# Designing a helical minibinder against RimM

A protein surface that mixes greasy side chains with acidic ones poses a chemical problem. A binder must shield the hydrocarbon from water without stranding charges or backbone groups that need hydrogen-bond partners. The strands and loops considered here form such a surface on RimM, a ribosome maturation factor from Nitrospirota.

Target sequence: MSVAYVEVGRLLKPHGLKGEIKAVLDMAFSDMETFFIERAGTVEPVRVNSIRDGTNSLIVQLSGIETPERAQEYAGALIKIDENDLPVLSEGHYYHHEIIGLEVITTTGERVGIVTDILDVKSNDVYVVEGGDGKEHLIPAIADVIKEINIKEGTITIEVMEGLLQG

Starting binder, 78 residues: SSKDILQDLLILFILIMLRKENPKIKSKDLKDKAEKLAKEFMKEYSEEETKKKMHEIFGISEEDIDSYIKEMEKRRKQ

A model of the two together, with the target as the first chain:
Amino acid sequence: MSVAYVEVGRLLKPHGLKGEIKAVLDMAFSDMETFFIERAGTVEPVRVNSIRDGTNSLIVQLSGIETPERAQEYAGALIKIDENDLPVLSEGHYYHHEIIGLEVITTTGERVGIVTDILDVKSNDVYVVEGGDGKEHLIPAIADVIKEINIKEGTITIEVMEGLLQG
Amino acid sequence: SSKDILQDLLILFILIMLRKENPKIKSKDLKDKAEKLAKEFMKEYSEEETKKKMHEIFGISEEDIDSYIKEMEKRRKQ
Repeated sequence: MSVAYVEVGRLLKPHGLKGEIKAVLDMAFSDMETFFIERAGTVEPVRVNSIRDGTNSLIVQLSGIETPERAQEYAGALIKIDENDLPVLSEGHYYHHEIIGLEVITTTGERVGIVTDILDVKSNDVYVVEGGDGKEHLIPAIADVIKEINIKEGTITIEVMEGLLQG
Repeated sequence: SSKDILQDLLILFILIMLRKENPKIKSKDLKDKAEKLAKEFMKEYSEEETKKKMHEIFGISEEDIDSYIKEMEKRRKQ
């Protein structure tokens, strides 16, 4: 029976001496007990001991990875979840992997740019949108701003509020 | 608390303002700066004064601020 996996993050580099690893990961997964780690073309389940905030990334401790040498073997690996185990999100919330790469347009059809990153401001995310002019626009993910997210079409429609966009 | 949520909203609007003033600084560095500024601001001003200042500086109405706070409080109670 095949299992469909959804990419939800990436392991970066080792952190510290006890086998912790920096990670890019949506906070929706902070309570997951198991990840599927893809490296070198294979996918393996790995139990999660802890996930905590670091300076510029999350820091994960995975079962059986207790040294920096072992942690280095996982550098660059993809973090995946069984499709059937994805947490149910409340209305209007999306996984970060669903948002990165979407094109942001205004309700009047003007193109703003592409989502390249998401900032976690505790109560709300902020989408970092890089425009064709090279400027970064910071778009708060609140209902008055975000009018539609259309994953299939690859777009986010926003209403321009005074002070949100430059240029 | 409602104060914590208001602080998060203030961080959001300061972050947007700082991006306009600092187009080339990395967004994560702006976030750290916005968090520090919001915390210091709310040490000096009451919640009510903060809402009025946010209206004056960012143009967001106090009614919209209150609506956002109520919605965020509901999401925290799950």

All structures and binding outcomes here are computed predictions, and none is a measurement. Each variant is built on and compared with the reference, the best design so far. The first reference is the starting binder, which has no reliably modelled position on the target. Substitutions always refer to the binder.

## 1. L15I and R19W

If L15I and R19W are introduced, the predicted verdict for binding is impairment. Both lie in helix 1, where one moves a branch closer to the backbone and the other trades a positive charge for a large aromatic ring. Neither design docks convincingly, so contacts cannot explain the decline.

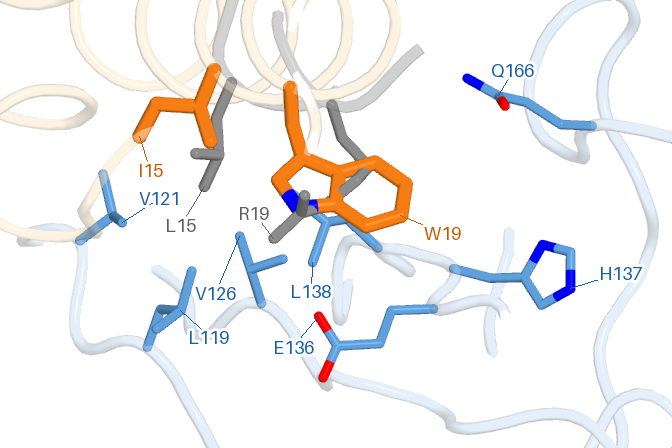
Binder substitutions L15I and R19W near target V126, E136 and L138, with old side chains gray, new ones orange and target residues blue. Dashes in these pictures mark polar contacts in a single prediction; the discussion ignores those that don't recur across predictions.

## 2. S27A

Predicted binding by the S27A variant resembles that of the reference. Helix 2 loses a hydroxyl group, but the binder's placement remains uncertain, so this says little about the hydroxyl's value in a formed interface. Serine stays.

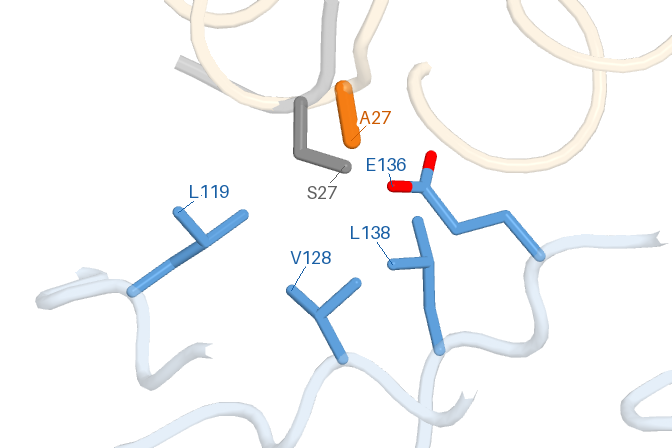
S27A with target L119, V128, E136 and L138.

## 3. I5V

In silico, I5V should greatly raise affinity for the target. Shortening this helix 1 side chain by one carbon gives a design with a well-defined docking position. Yet V5 only grazes target S123, too little contact to explain so large a gain. This variant becomes the reference.

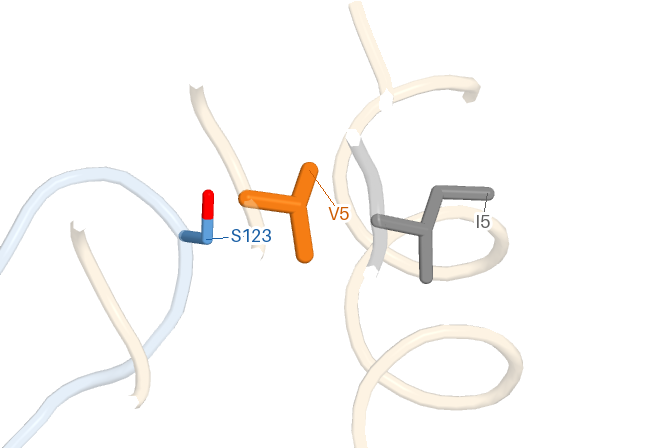
I5V beside target S123.

## 4. L12Y, L15F and R76I

Once L12Y, L15F and R76I are made, the binder is expected to grip the target far more loosely than the reference does. Beforehand, helix 1 rests L12 on target V121 and L15 on target V126 and L138, while R76 in helix 4 meets target S123. Afterward, no dependable arrangement emerges. Two aromatic rings may crowd a surface that accommodates leucines, although R76I could also contribute.

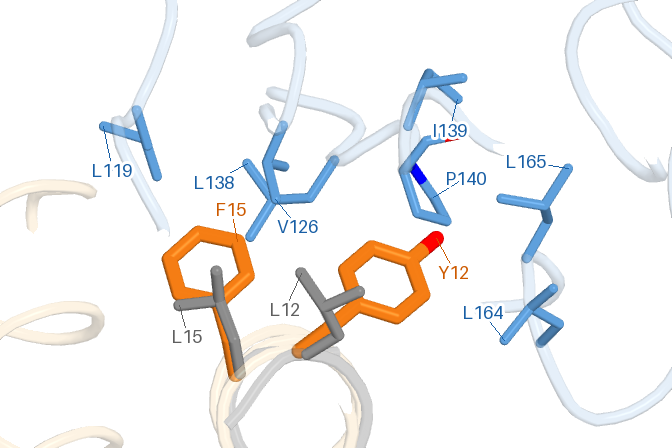
L12Y and L15F near target V126, L138 and P140, with the variant laid onto the earlier design's pose.

## 5. I16M, K31E and Y68F

With I16M, K31E and Y68F, the forecast is weaker binding. Binder residue 16 moves from target P140 and L164 to L138. In helix 2, K31 lies against target L119 and D120 and hydrogen-bonds to the D120 backbone, whereas E31 makes only glancing contact, plausibly because one acid repels another. Binder F68 keeps the tyrosine's contacts with target I142 and D144 and adds V145 and M161. Elsewhere, binder E35 gains a salt bridge to target K122, but binder D8 loses its hydrogen bonds to target S123. The polar losses may outweigh the gains.

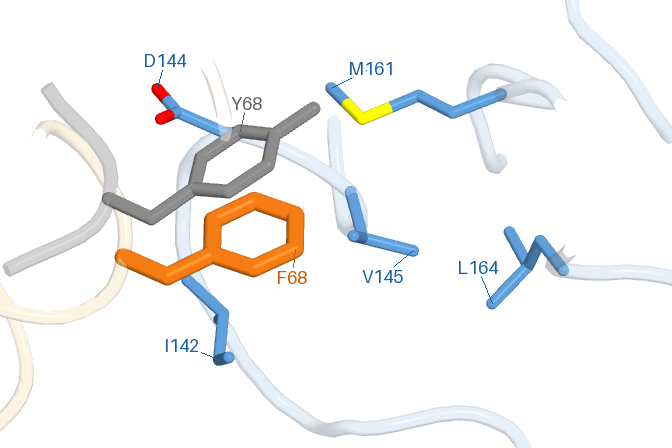
Y68F among target I142, D144, V145 and M161.

## 6. V5S, Y68N and E71K

Modelled binding by the variant carrying V5S, Y68N and E71K trails that of the reference. The binder shifts, and residue 5 loses its faint contact with target S123. In helix 4, N68 leaves target I142 and D144 for M161 and a hydrogen bond to the E162 backbone. Binder E71 covers target I142 and A143 and hydrogen-bonds to the A143 backbone, but K71 merely rests on D144. Uncovering the hydrophobic I142 is one plausible cost.

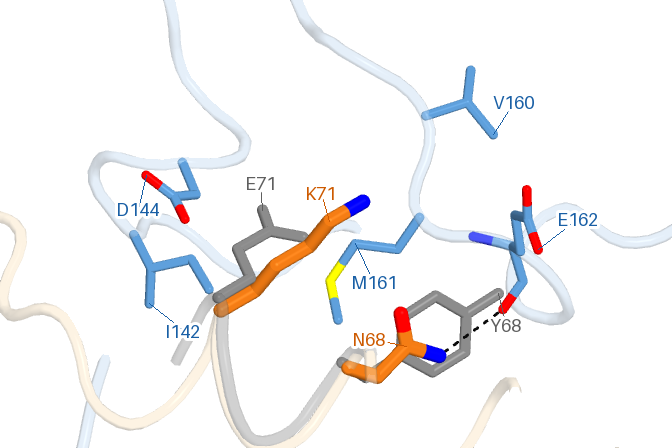
Y68N and E71K near target I142, D144, M161 and E162, with the old binder laid onto the new pose.

## 7. R19Q and S67R

Computationally, R19Q and S67R together should raise affinity. Binder R19 forms a salt bridge with target E136 and touches L138, while Q19 simply lies against E136. In helix 4, S67 has no lasting contact, but the longer, positive R67 reaches target D144 and forms a salt bridge. Binder S27 also gains a backbone hydrogen bond to target E136. Pairing a charge at D144 may be worth more than pairing one through residue 19, though the substitutions are not tested separately. Both enter the reference.

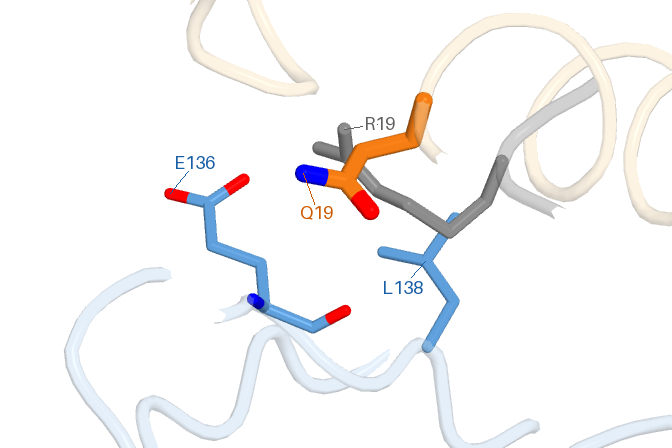
R19Q beside target E136 and L138.

## 8. L15Y, K26R and R75K

After L15Y, K26R and R75K, the binder is predicted to hold the target much more loosely. In the reference, L15 sits on target L138, the loop residue K26 pairs with target E136, and R75 in helix 4 hydrogen-bonds to the target A141 backbone. The variant cannot be placed with confidence. Two substitutions preserve charge, so the bulky, polar-tipped tyrosine is a natural suspect, but its effect is not isolated.

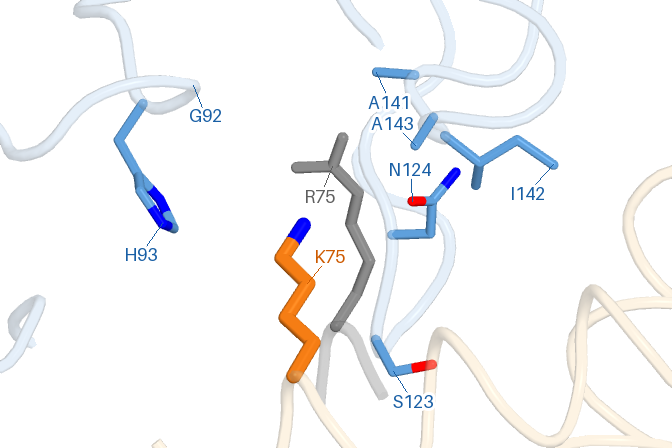
R75K near target S123, N124 and A141.

## 9. L15M

If L15M is introduced alone, the computed verdict is severe impairment. Methionine still contacts target L138, as leucine does. Binder F13 and Q19 gain contacts, while binder R75 loses its hydrogen bond to the target A141 backbone. These changes hardly account for the size of the drop. Perhaps branched leucine seats helix 1 in a way that a flexible, unbranched chain cannot.

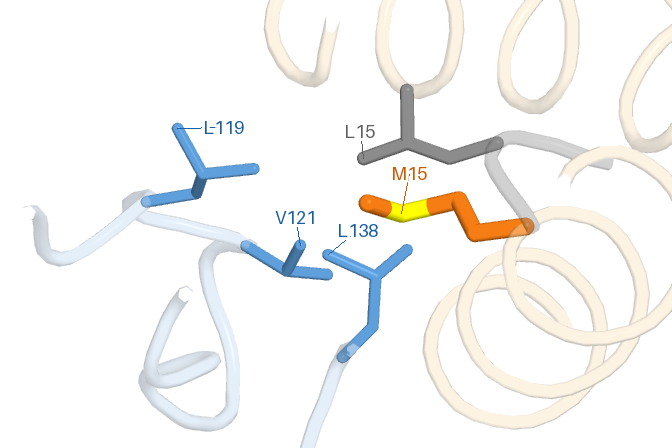
L15M with target L119, V121 and L138.

## 10. L12W and R67H

Predicted binding with L12W and R67H falls short of the reference. Binder W12 retains the leucine's contacts with target V126 and P140, adds L138 and L164, and hydrogen-bonds to the L138 backbone. Binder H67 hydrogen-bonds to target D144, but the salt bridge is gone, as expected for a mostly neutral side chain. Either the lost charge pair or the tryptophan's bulk could be responsible. A wider footprint does not guarantee a better design.

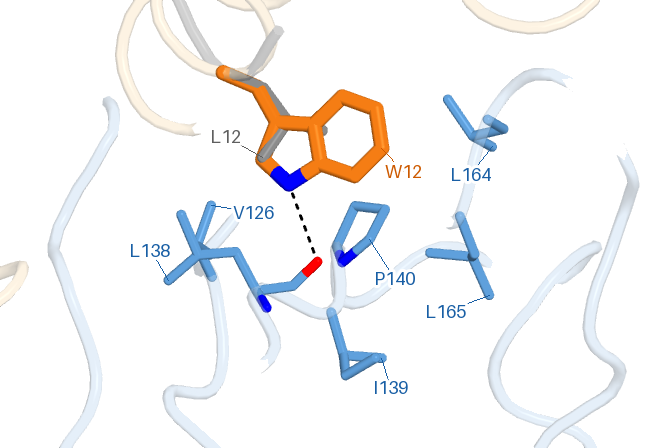
L12W among target V126, L138, P140 and L164.

## 11. Q19K and K28M

In silico, Q19K with K28M should lower affinity. Binder K19 adds a salt bridge to the existing contact with target E136. In helix 2, K28 brushes target D117 and L119, whereas M28 settles on L119 alone. Both changes look favorable locally, so the contacts leave the result unexplained, although removing a positive charge near D117 might matter.

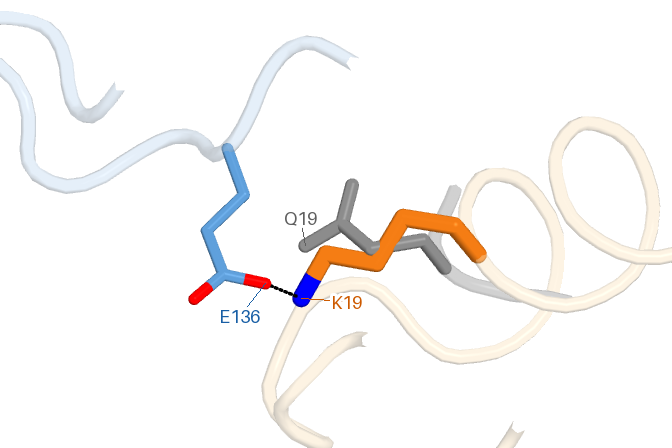
Q19K beside target E136.

## 12. L15M and R76H

Once L15M and R76H are made, the modelled grip is far looser than that of the reference. Binder M15 again touches target L138. Binder H76 keeps the arginine's contact with target S123 and adds a hydrogen bond to its backbone, while binder S27 loses its backbone bond to target E136. Since L15M alone produces a large predicted loss, the histidine need not be at fault.

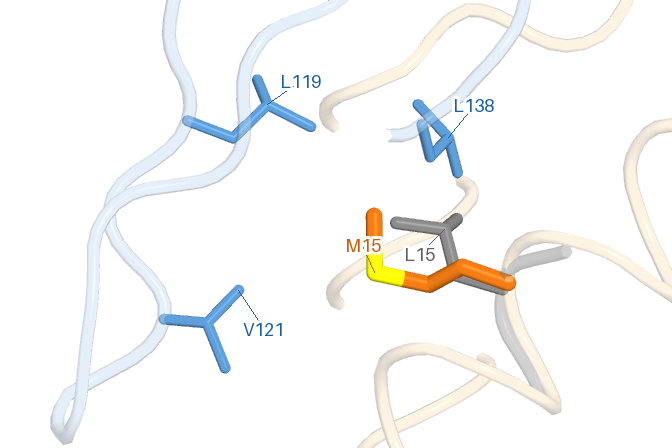
L15M near target L119, V121 and L138.

## 13. F13Y and E71H

With F13Y and E71H, the prediction is a steep loss of binding. In the reference, F13 in helix 1 leans on target L164, and binder E71 covers target I142 and A143 and bonds to the A143 backbone. Histidine removes a negative charge close to target D144, yet the variant has no trustworthy docking position. A hydroxyl may be unwelcome beside L164, or histidine may fail to reproduce the glutamate's contacts.

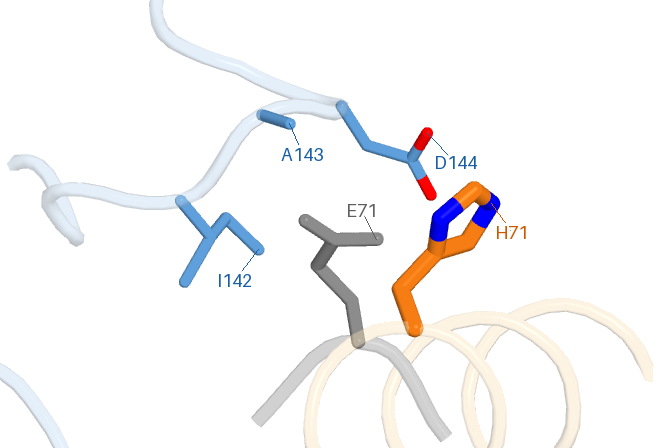
E71H with target I142, A143 and D144.

## 14. S27W, Y68I and R76K

Computed binding by the S27W, Y68I and R76K variant lags far behind the reference. Binder S27 hydrogen-bonds to target E136 through both backbone and side chain and touches L138. Binder Y68 covers target I142 and M161, and binder R76 meets target S123. The variant has no reliable placement. Tryptophan may be too large for the serine's close approach, and losing the ring at 68 may add to the cost.

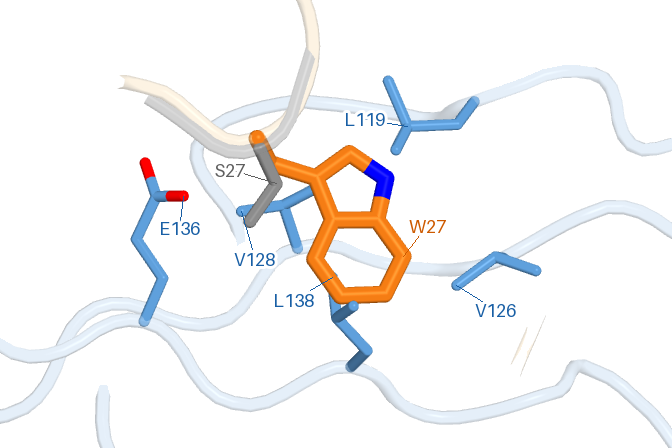
S27W near target V126, E136 and L138, with the variant laid onto the earlier design's pose.

## 15. R76Y

According to the model, R76Y should leave affinity about the same. Tyrosine gives up the arginine's contact with target S123, binder E71 loses its contacts with target A143, and binder R75 gains packing on target A141. Neither the S123 contact nor the A143 hydrogen bond seems indispensable here. The reference keeps arginine.

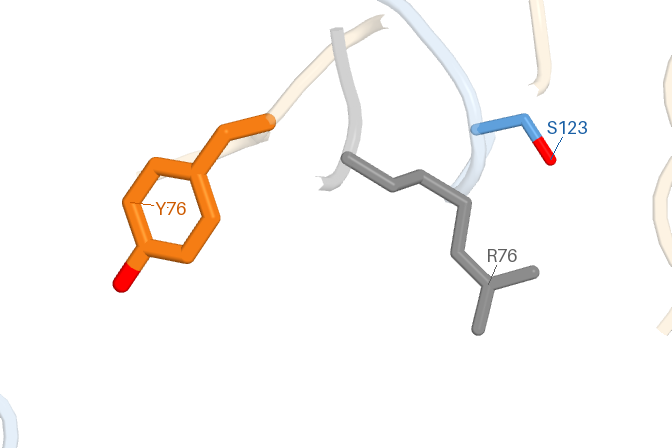
R76Y beside target S123.

## 16. L15M, K26S and R75K

After L15M, K26S and R75K, the binder is expected to hold on much more weakly. Binder M15 stays on target L138, but binder S26 cannot maintain the lysine's salt bridge to target E136, and binder S27 loses its backbone bond to that residue. Binder K75 preserves the hydrogen bond to target A141 and adds one to N124. L15M could account for the decline by itself, leaving the other two effects uncertain.

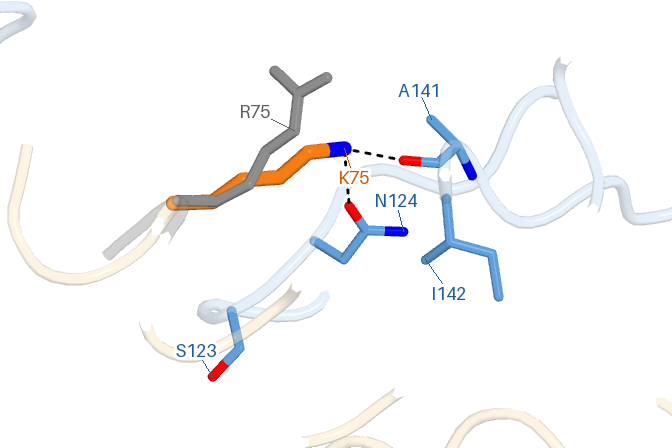
R75K near target N124 and A141, with the old binder laid onto the new pose.

## 17. L12I, Y68W and M72L

If L12I, Y68W and M72L are introduced, the predicted verdict is improvement. Binder I12 adds target V121 to the leucine's contacts with V126 and P140. Binder W68 still covers target I142 and M161 and now also touches and hydrogen-bonds to D144. In helix 4, residue 72 moves from target S123 to N124. Tryptophan seems suited to this mixed patch, offering a broad nonpolar face and an NH donor, but the gain belongs to the three together. All are carried forward.

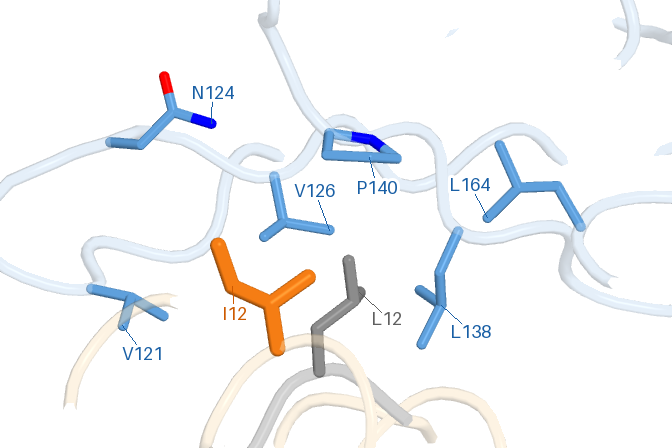
L12I among target V121, V126, L138 and P140.

## 18. Q19K

Modelled binding by the Q19K variant roughly matches that of the reference. Lysine keeps the glutamine's contacts with target E136 and L138 and adds a salt bridge to E136. The attraction may only repay the cost of stripping water from the charges. This points toward K28M as the liability in variant 11, though the reference has changed since then. Glutamine stays.

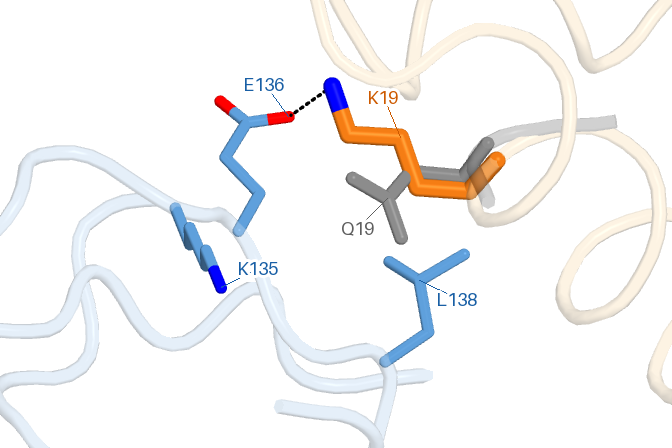
Q19K with target K135, E136 and L138.

## What the predictions favor

The best design is variant 17, which carries I5V, L12I, R19Q, S67R, Y68W and M72L. It has a confidently modelled interface and far better predicted binding than the starting binder.

Final sequence: SSKDVLQDLLIIFILIMLQKENPKIKSKDLKDKAEKLAKEFMKEYSEEETKKKMHEIFGISEEDIDRWIKELEKRRKQ

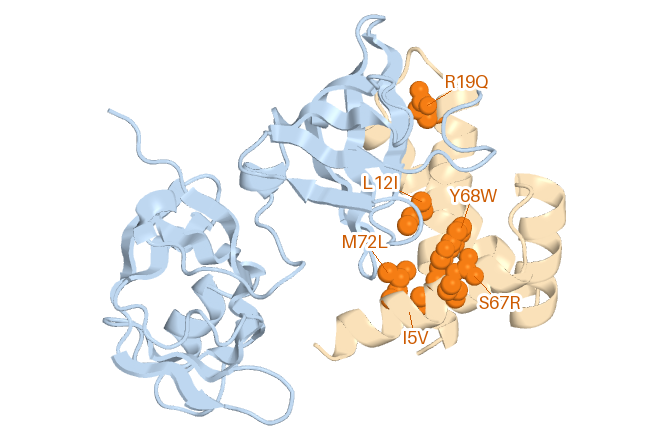
The final complex, with the target pale blue, the binder pale orange and side chains that differ from the start as orange spheres.

The predictions favor aliphatic side chains at binder positions 11, 12, 15 and 16, covering target V121, V126, L138 and P140, with binder F13 on target L164. Leucine at 15 is the clearest preference: every variant replacing it fares worse, and methionine alone brings a large loss. Valine is favored over isoleucine at 5, for reasons the contacts do not reveal.

Polar groups border this patch. Binder D8 hydrogen-bonds to target S123, the small binder S27 to target E136, and binder K31 to the target D120 backbone. Position 19 accepts glutamine or lysine, with no evident reward for a salt bridge.

On helix 4, the favored combination is a positive R67 against target D144 and an aromatic W68 across target I142 and M161. Binder E71 contacts target I142 and A143, binder L72 meets target N124, and binder R75 hydrogen-bonds to target N124 and A141. Position 76 tolerates tyrosine as well as arginine.

Beyond replacing L15, the predictions discourage aromatic rings at 12, tryptophan at 27, an acid at 31, and loss of the ring at 68 or the glutamate at 71. These warnings are tentative, because each comes from variants with several substitutions.